Substitutions in a nanobody against an ABC transporter

The target was an ABC transporter from Proteiniborus ethanoligenes, possibly a single domain of it. Every structure and binding outcome here was computed, not measured.

Target sequence: MRQDAILFEDTLRNNITMYQDVPDEKVISILSKVGLDSYANHDSLDMLILEGGTNLSGGEKRRVTLARSCLYS

Starting nanobody: QVQLVESGGGLVQPGGSLRLSCAASGFTISNKLMGWYRQAPGKQRELVARFYNGRATRYADSVKGRFTISGDNAKNTVYLQMNSLKPEDTAVYYCNAIDLDLARGIILGNYWGQGTQVTVSS

Co-folded model of the target and the binder:
């Protein structure tokens, strides 16, 4: 199991920022960079991610975890 | 070895209260993303409450105002105080811990307890 592929039940914002204080504009920019343009807006940051990301496609799950890594690299 | 052990479940009448405990060993809870989940028969496991860095960070809408998550770093234990219990709160309650690596932007581990049964019945 890839440790970096884990999504937890919380908002898209929190899954990317891991509860750190990151400006929404930076999160939105990163979402665009990883190819999640449809989520790169303020309203989508509060969208609920279900446990394990079951309401996302496999590709979307991977791009959310990539956004997480891009934010902290 | 990481271990999460839930306790405090039981049978209670509607309107009653219970306090669940999740004792952790093999790591310290102070820098982990802690949570309580529940699973009723025939339903998917759902988040009840989440706790990070000394504070509650999320509650399910169905439990807001009735349940309180808290932590005691000295006892390495997370609690769920459940008040005004309803039959729909009947479920197995699971403690969860997520180990974050903020330097690499990844999750190092996702740990679950074995669960404690809560039954709310007249």
């Amino acid at each position: 199991m890839r440790q970096d592929a884990i999504l937890f039940e919380d908002t898209l914002r929190n899954n990317i920022t891991m509860y750190q204080d990151v400006p929404d504009e930076k999160v939105i920019s990163i979402l665009s960079k990883v190819g999640l343009d449809s989520y790169a807006n303020h309203d989508s940051l509060d969208m609920l991610i279900l446990e394990g990301g079951t309401n996302l496609s496999g590709g979307e799950k991977r791009r959310v975890t990539l956004a997480r890594s891009c934010l902290y690299s | 070895q990481v271990q999460l052990v839930e306790s405090g479940g039981g049978l209670v009448q509607p309107g009653g209260s219970l306090r669940l405990s999740c004792a952790a060993s093999g790591f310290t809870i102070s820098n982990k993303l802690m949570g309580w989940y529940r699973q009723a028969p025939g339903k998917q496991r759902e988040l009840v409450a989440r706790f990070y860095n000394g504070r509650a960070t999320r509650y399910a809408d169905s439990v807001k105002g009735r349940f309180t998550i808290s932590g005691d770093n000295a006892k390495n234990t997370v609690y769920l105080q459940m008040n005004s219990l309803k039959p729909e709160d009947t479920a197995v309650y699971y403690c969860n811990a997520i180990d974050l690596d903020l330097a690499r932007g990844i999750i190092l581990g996702n740990y679950w307890g074995q669960g404690t049964q809560v039954t709310v019945s007249s």

Numbering is sequential along each chain, rather than by an antibody convention. The nanobody sat mainly on target loops. Its L33 and R50 lay against the target's F8 and Y19, R50 also formed a salt bridge with D10, and framework Y37 hydrogen-bonded to E51. CDR3 spread over the target's I6, F8, M18 and helical R68. Each step altered the parent sequence, meaning the best design so far. Substituted residues are always the binder's, and their partners the target's.

Step 1. I106->M replaced a CDR3 residue that rested on D4. The variant's predicted grip was about the same, so the parent sequence stayed. Methionine kept the D4 contact, suggesting that either nonpolar chain served.

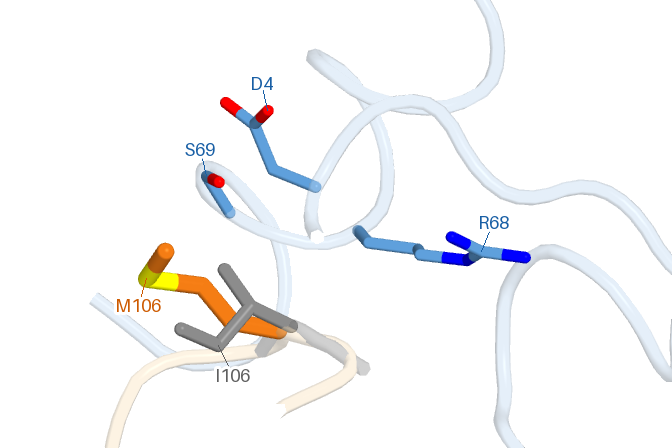
I106->M near target D4, R68 and S69, with the old side chain gray, the new one orange and target residues blue. In every panel, a dashed line is a polar contact in that particular model; the discussion ignores those that don't recur across predictions.

Step 2. I106->Y + N110->D changed that same residue and a CDR3 neighbor that grazed I6. The computed outcome was a decline, and both were dropped. Y106 found no steady partner, while the new aspartate settled on I6. The binder's R50 switched its salt bridge from D10 to E51, and its T57 lost a hydrogen bond to Y19. Neither substitution could be blamed individually.

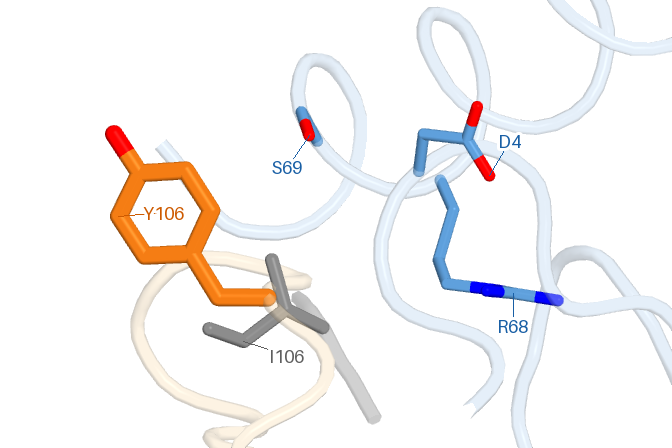
I106->Y near target D4, R68 and S69.

Step 3. Y52->F + D99->V + N110->D altered a CDR2 tyrosine that touched Y19 and hydrogen-bonded to Q20, a CDR3 residue without steady contacts, and the asparagine beside I6. Predicted affinity was lower, and the set was discarded. F52 still met Y19 but lacked the hydroxyl for Q20, and the binder's R50 left Y19. The missing bond or an acid placed near the target's E51 may have cost binding.

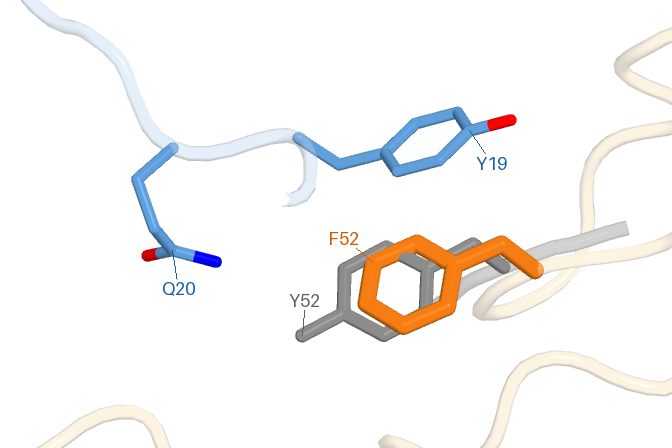
Y52->F near target Y19 and Q20.

Step 4. R58->Y replaced a CDR2 arginine lying against D10. It was predicted to weaken binding greatly and was rejected. The complex could not be placed reliably. A positive charge probably suited the target's acidic E9 and D10 better than a neutral ring.

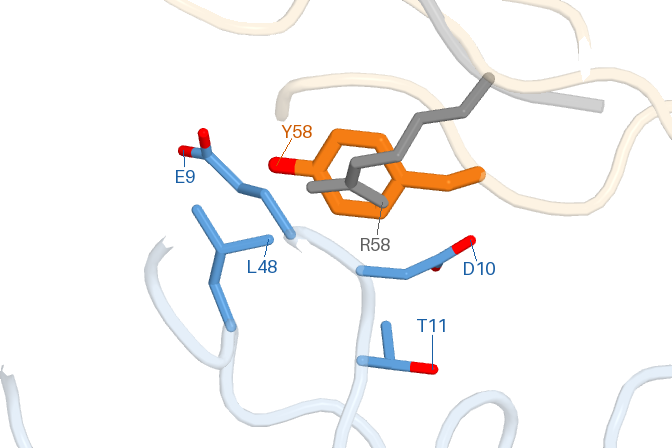
R58->Y near target E9, D10, T11 and L48.

Step 5. L33->R + D101->Y + L102->E changed the CDR1 leucine on F8 and Y19, a CDR3 aspartate brushing M18, and a CDR3 leucine on M18 and Q20. Modelled binding declined sharply, and the parent sequence stood. No dependable arrangement emerged. Charges on this largely nonpolar surface were a plausible cause, though the effects could not be separated.

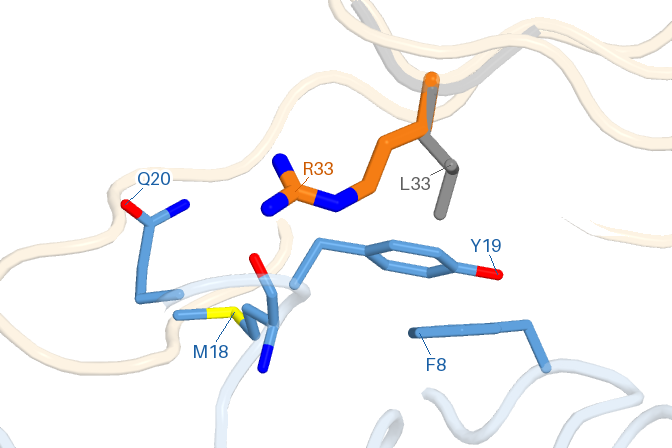
L33->R, laid onto the earlier design's pose, near target F8, M18, Y19 and Q20.

Step 6. L33->N changed only the leucine against F8 and Y19. The predicted outlook was negative, so leucine stayed. The binder's placement was again uncertain. Asparagine is close to leucine in size, so its polarity was the likely problem beside these rings.

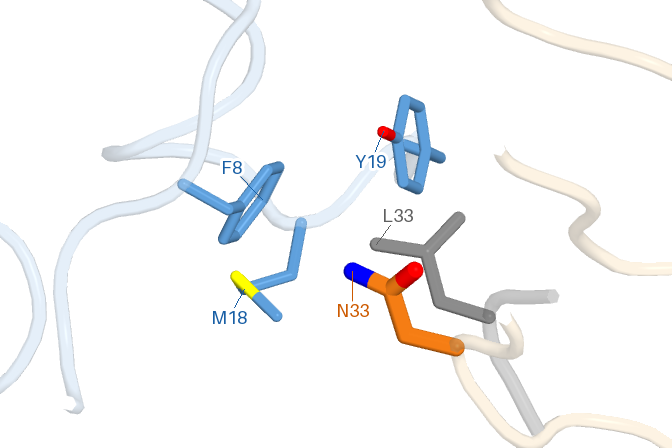
L33->N near target F8, M18 and Y19.

Step 7. R58->N + I107->Y replaced the arginine on D10 and a CDR3 isoleucine nestled among I6, F8 and R68. The predicted grip was looser, and neither was kept. No trustworthy pose was found. The lost charge could have contributed, as could crowding at position 107.

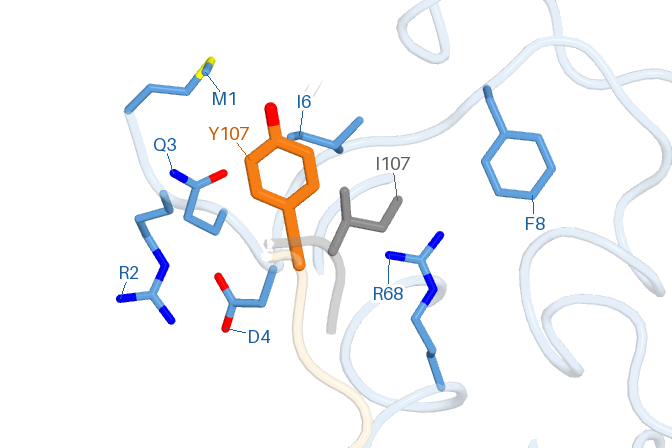
I107->Y, laid onto the earlier design's pose, near target D4, I6, F8 and R68.

Step 8. A103->S altered a CDR3 residue that only skimmed Y72. The computed outcome was essentially no change, and alanine remained. Serine was equally peripheral. The binder's R50 and T57 lost the same bonds as in step 2, so those losses alone probably did not explain that decline.

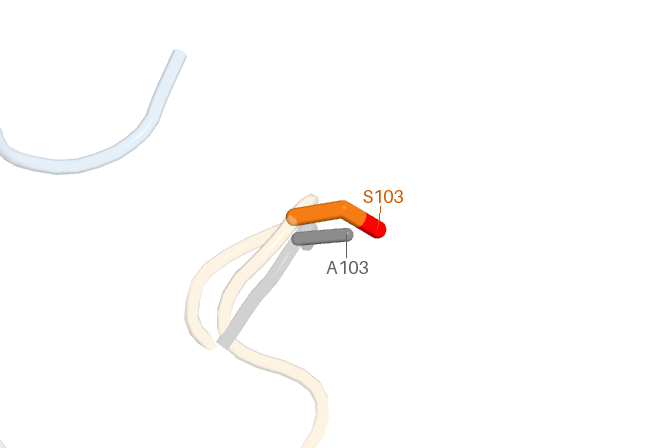
A103->S, with no target residue close enough to be drawn.

Step 9. N110->K replaced the asparagine that grazed I6. Predicted affinity was higher, and this became the parent sequence. Lysine lay along I6, hydrogen-bonded to the L7 backbone and formed a salt bridge with E51. Its reach to these polar partners apparently outweighed the loss of the binder's I106 contact with D4.

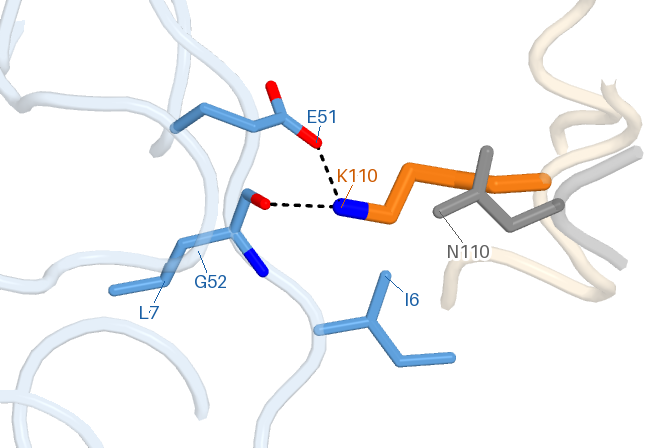
N110->K near target I6, L7, E51 and G52.

Step 10. L100->F changed a CDR3 leucine that touched M18. It was predicted to strengthen binding and was carried forward. The ring reached F8 and Y19 as well as M18, probably covering this hydrophobic patch more fully. The gain came despite the binder's R50 leaving Y19 and its R58 leaving D10.

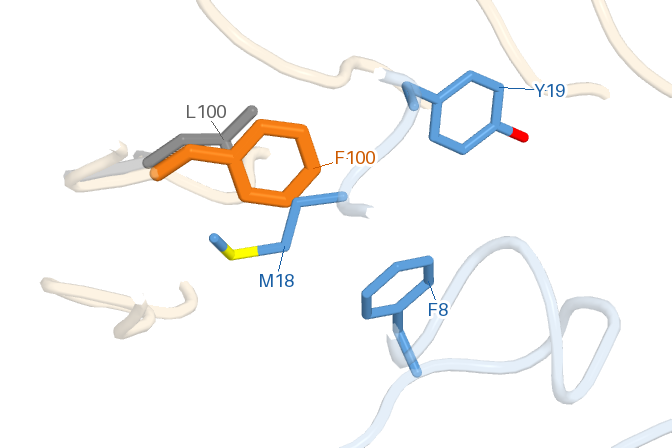
L100->F near target F8, M18 and Y19.

Step 11. L102->F replaced the leucine on M18 and Q20. Modelled binding declined, and the parent sequence was unchanged. F102 kept those partners and added Y72, but the binder's F100 moved from F8 and Y19 toward R68. The new ring may have displaced its neighbor from a useful site.

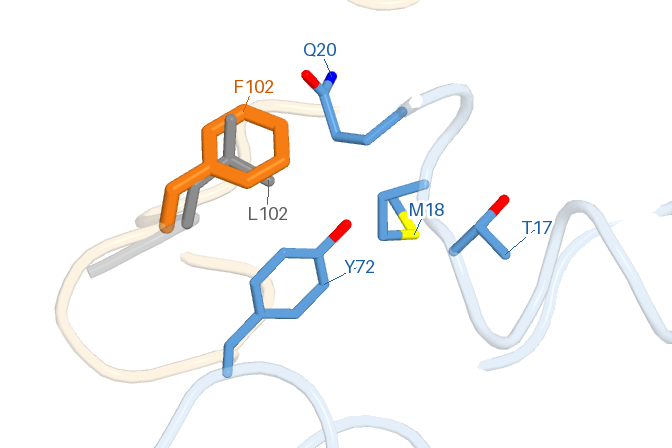
L102->F near target T17, M18, Q20 and Y72.

Step 12. G105->Y changed a CDR3 glycine in light contact with M18, R68, S69 and Y72. The predicted outlook was strongly negative, so glycine stayed. Tyrosine pressed against M18, Q20, R68 and L71, so firmer contacts did not explain the result. The loop may have needed glycine's small size or backbone freedom.

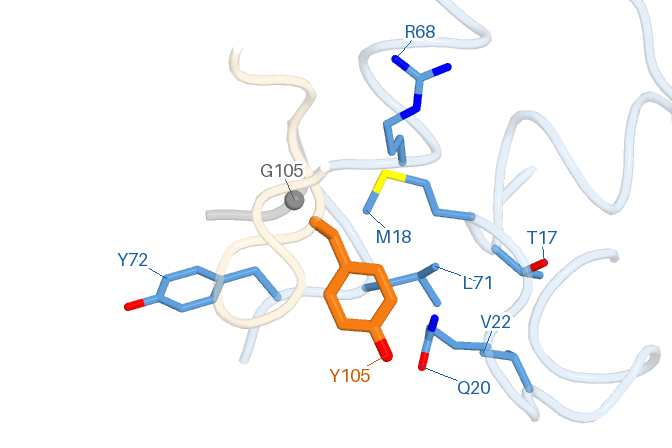
G105->Y near target M18, Q20, R68, L71 and Y72.

Step 13. L33->A + L102->P + I106->P replaced the leucine on F8 and Y19, the leucine on M18 and Q20, and the isoleucine, by then on Q3. The predicted grip was about as tight as before, and the set was not adopted. The pose shifted: A33 kept only Y19, P102 met Y72 and P106 met S69. New packing by the binder's L108 on I6 and M18 may have offset the losses.

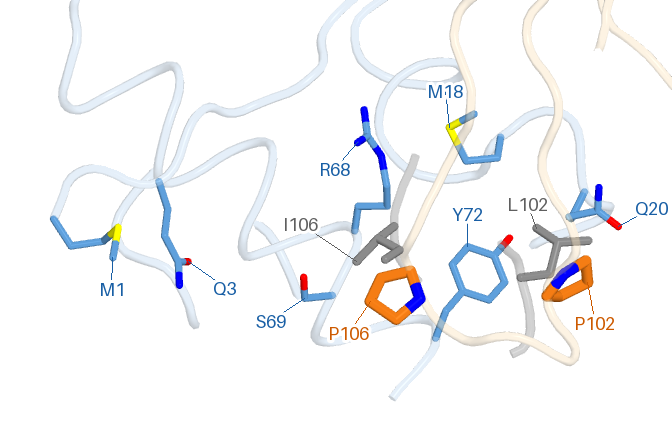
I106->P and L102->P near target Q3, M18, Q20, S69 and Y72.

Step 14. L33->W + L102->F + K110->Y changed the same two leucines and the lysine that engaged I6, L7 and E51. The computed outcome was an improvement, giving a new parent sequence. W33 covered M18 and Y19 and hydrogen-bonded to the M18 backbone, while F102 met Q20 and Y72. Y110 lay on I6 and F8 and hydrogen-bonded to E51, and the binder's R58 gained a salt bridge with D10. F100 again left F8 and Y19, but W33 and Y110 now covered them, perhaps explaining why F102 was tolerated here.

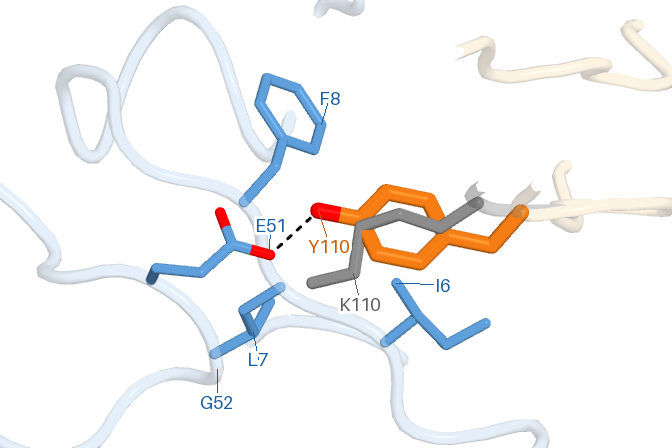
K110->Y near target I6, L7, F8 and E51.

Step 15. W33->L + Y110->Q removed the rings on M18 and Y19 and on I6, F8 and E51. Predicted affinity was lower, so both rings stayed. L33 returned to F8 and Y19, and Q110 touched I6 and made a backbone hydrogen bond with Q3. The hydrogen bonds from these positions to M18 and E51 vanished, suggesting that at least one ring mattered.

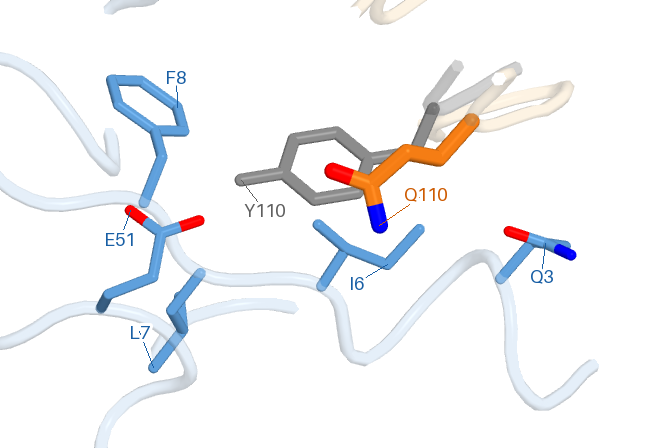
Y110->Q near target Q3, I6, F8 and E51.

Step 16. T57->R + D99->F replaced a CDR2 threonine that touched and hydrogen-bonded to Y19, and the aspartate without steady contacts. The pair was predicted to strengthen binding and was kept. R57 lay against Y19 without the hydrogen bond, F99 found no steady partner, and the binder's I107 regained F8. These contacts did not clearly explain the gain, though a more positive binder may have suited the acidic target loop.

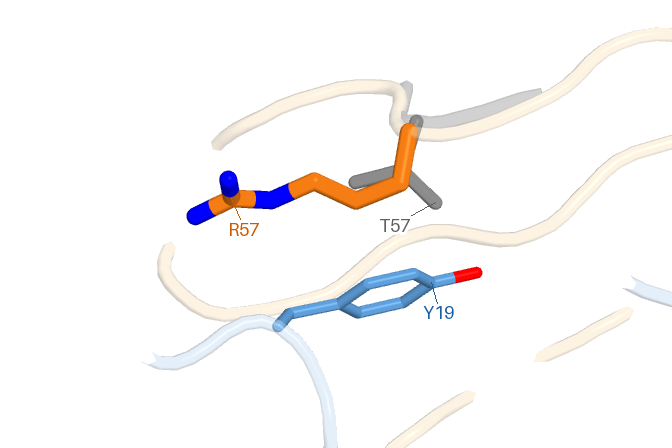
T57->R near target Y19.

The best design carried L33->W + T57->R + D99->F + L100->F + L102->F + N110->Y. It was predicted to bind far better than the start, with a confidently modelled interface.

Final nanobody: QVQLVESGGGLVQPGGSLRLSCAASGFTISNKWMGWYRQAPGKQRELVARFYNGRARRYADSVKGRFTISGDNAKNTVYLQMNSLKPEDTAVYYCNAIFFDFARGIILGYYWGQGTQVTVSS

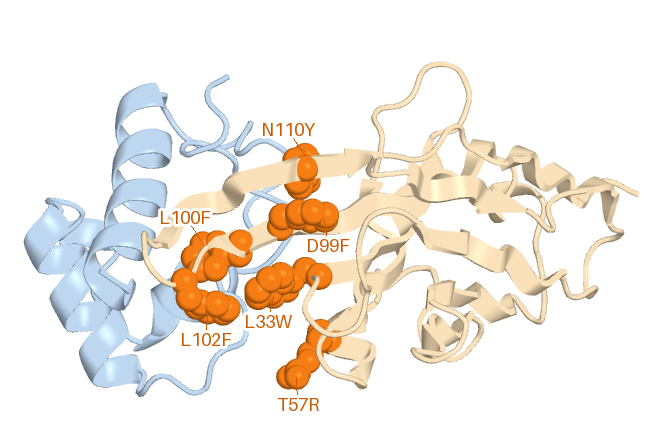
The final complex, with the target pale blue, the binder pale orange and side chains that differ from the start as orange spheres.

The predictions favored covering the target's I6, F8, M18 and Y19 with nonpolar or aromatic side chains, edged by polar bonds. On the binder, that meant phenylalanine at 100, isoleucine at 107 and, in combination, tryptophan at 33, phenylalanine at 102 and tyrosine at 110. Position 110 did best when it reached the target's E51, through lysine or tyrosine. The best design also kept its R50 and R58 facing the target's D10, its Y37 bonded to E51 and its Y52 bonded to Q20.

The predictions argued against asparagine or arginine at 33, losing the arginine at 58, a bulky ring at 105 and phenylalanine at 102 without supporting changes. Aspartate at 110 also looked unfavorable, though it was never tried alone.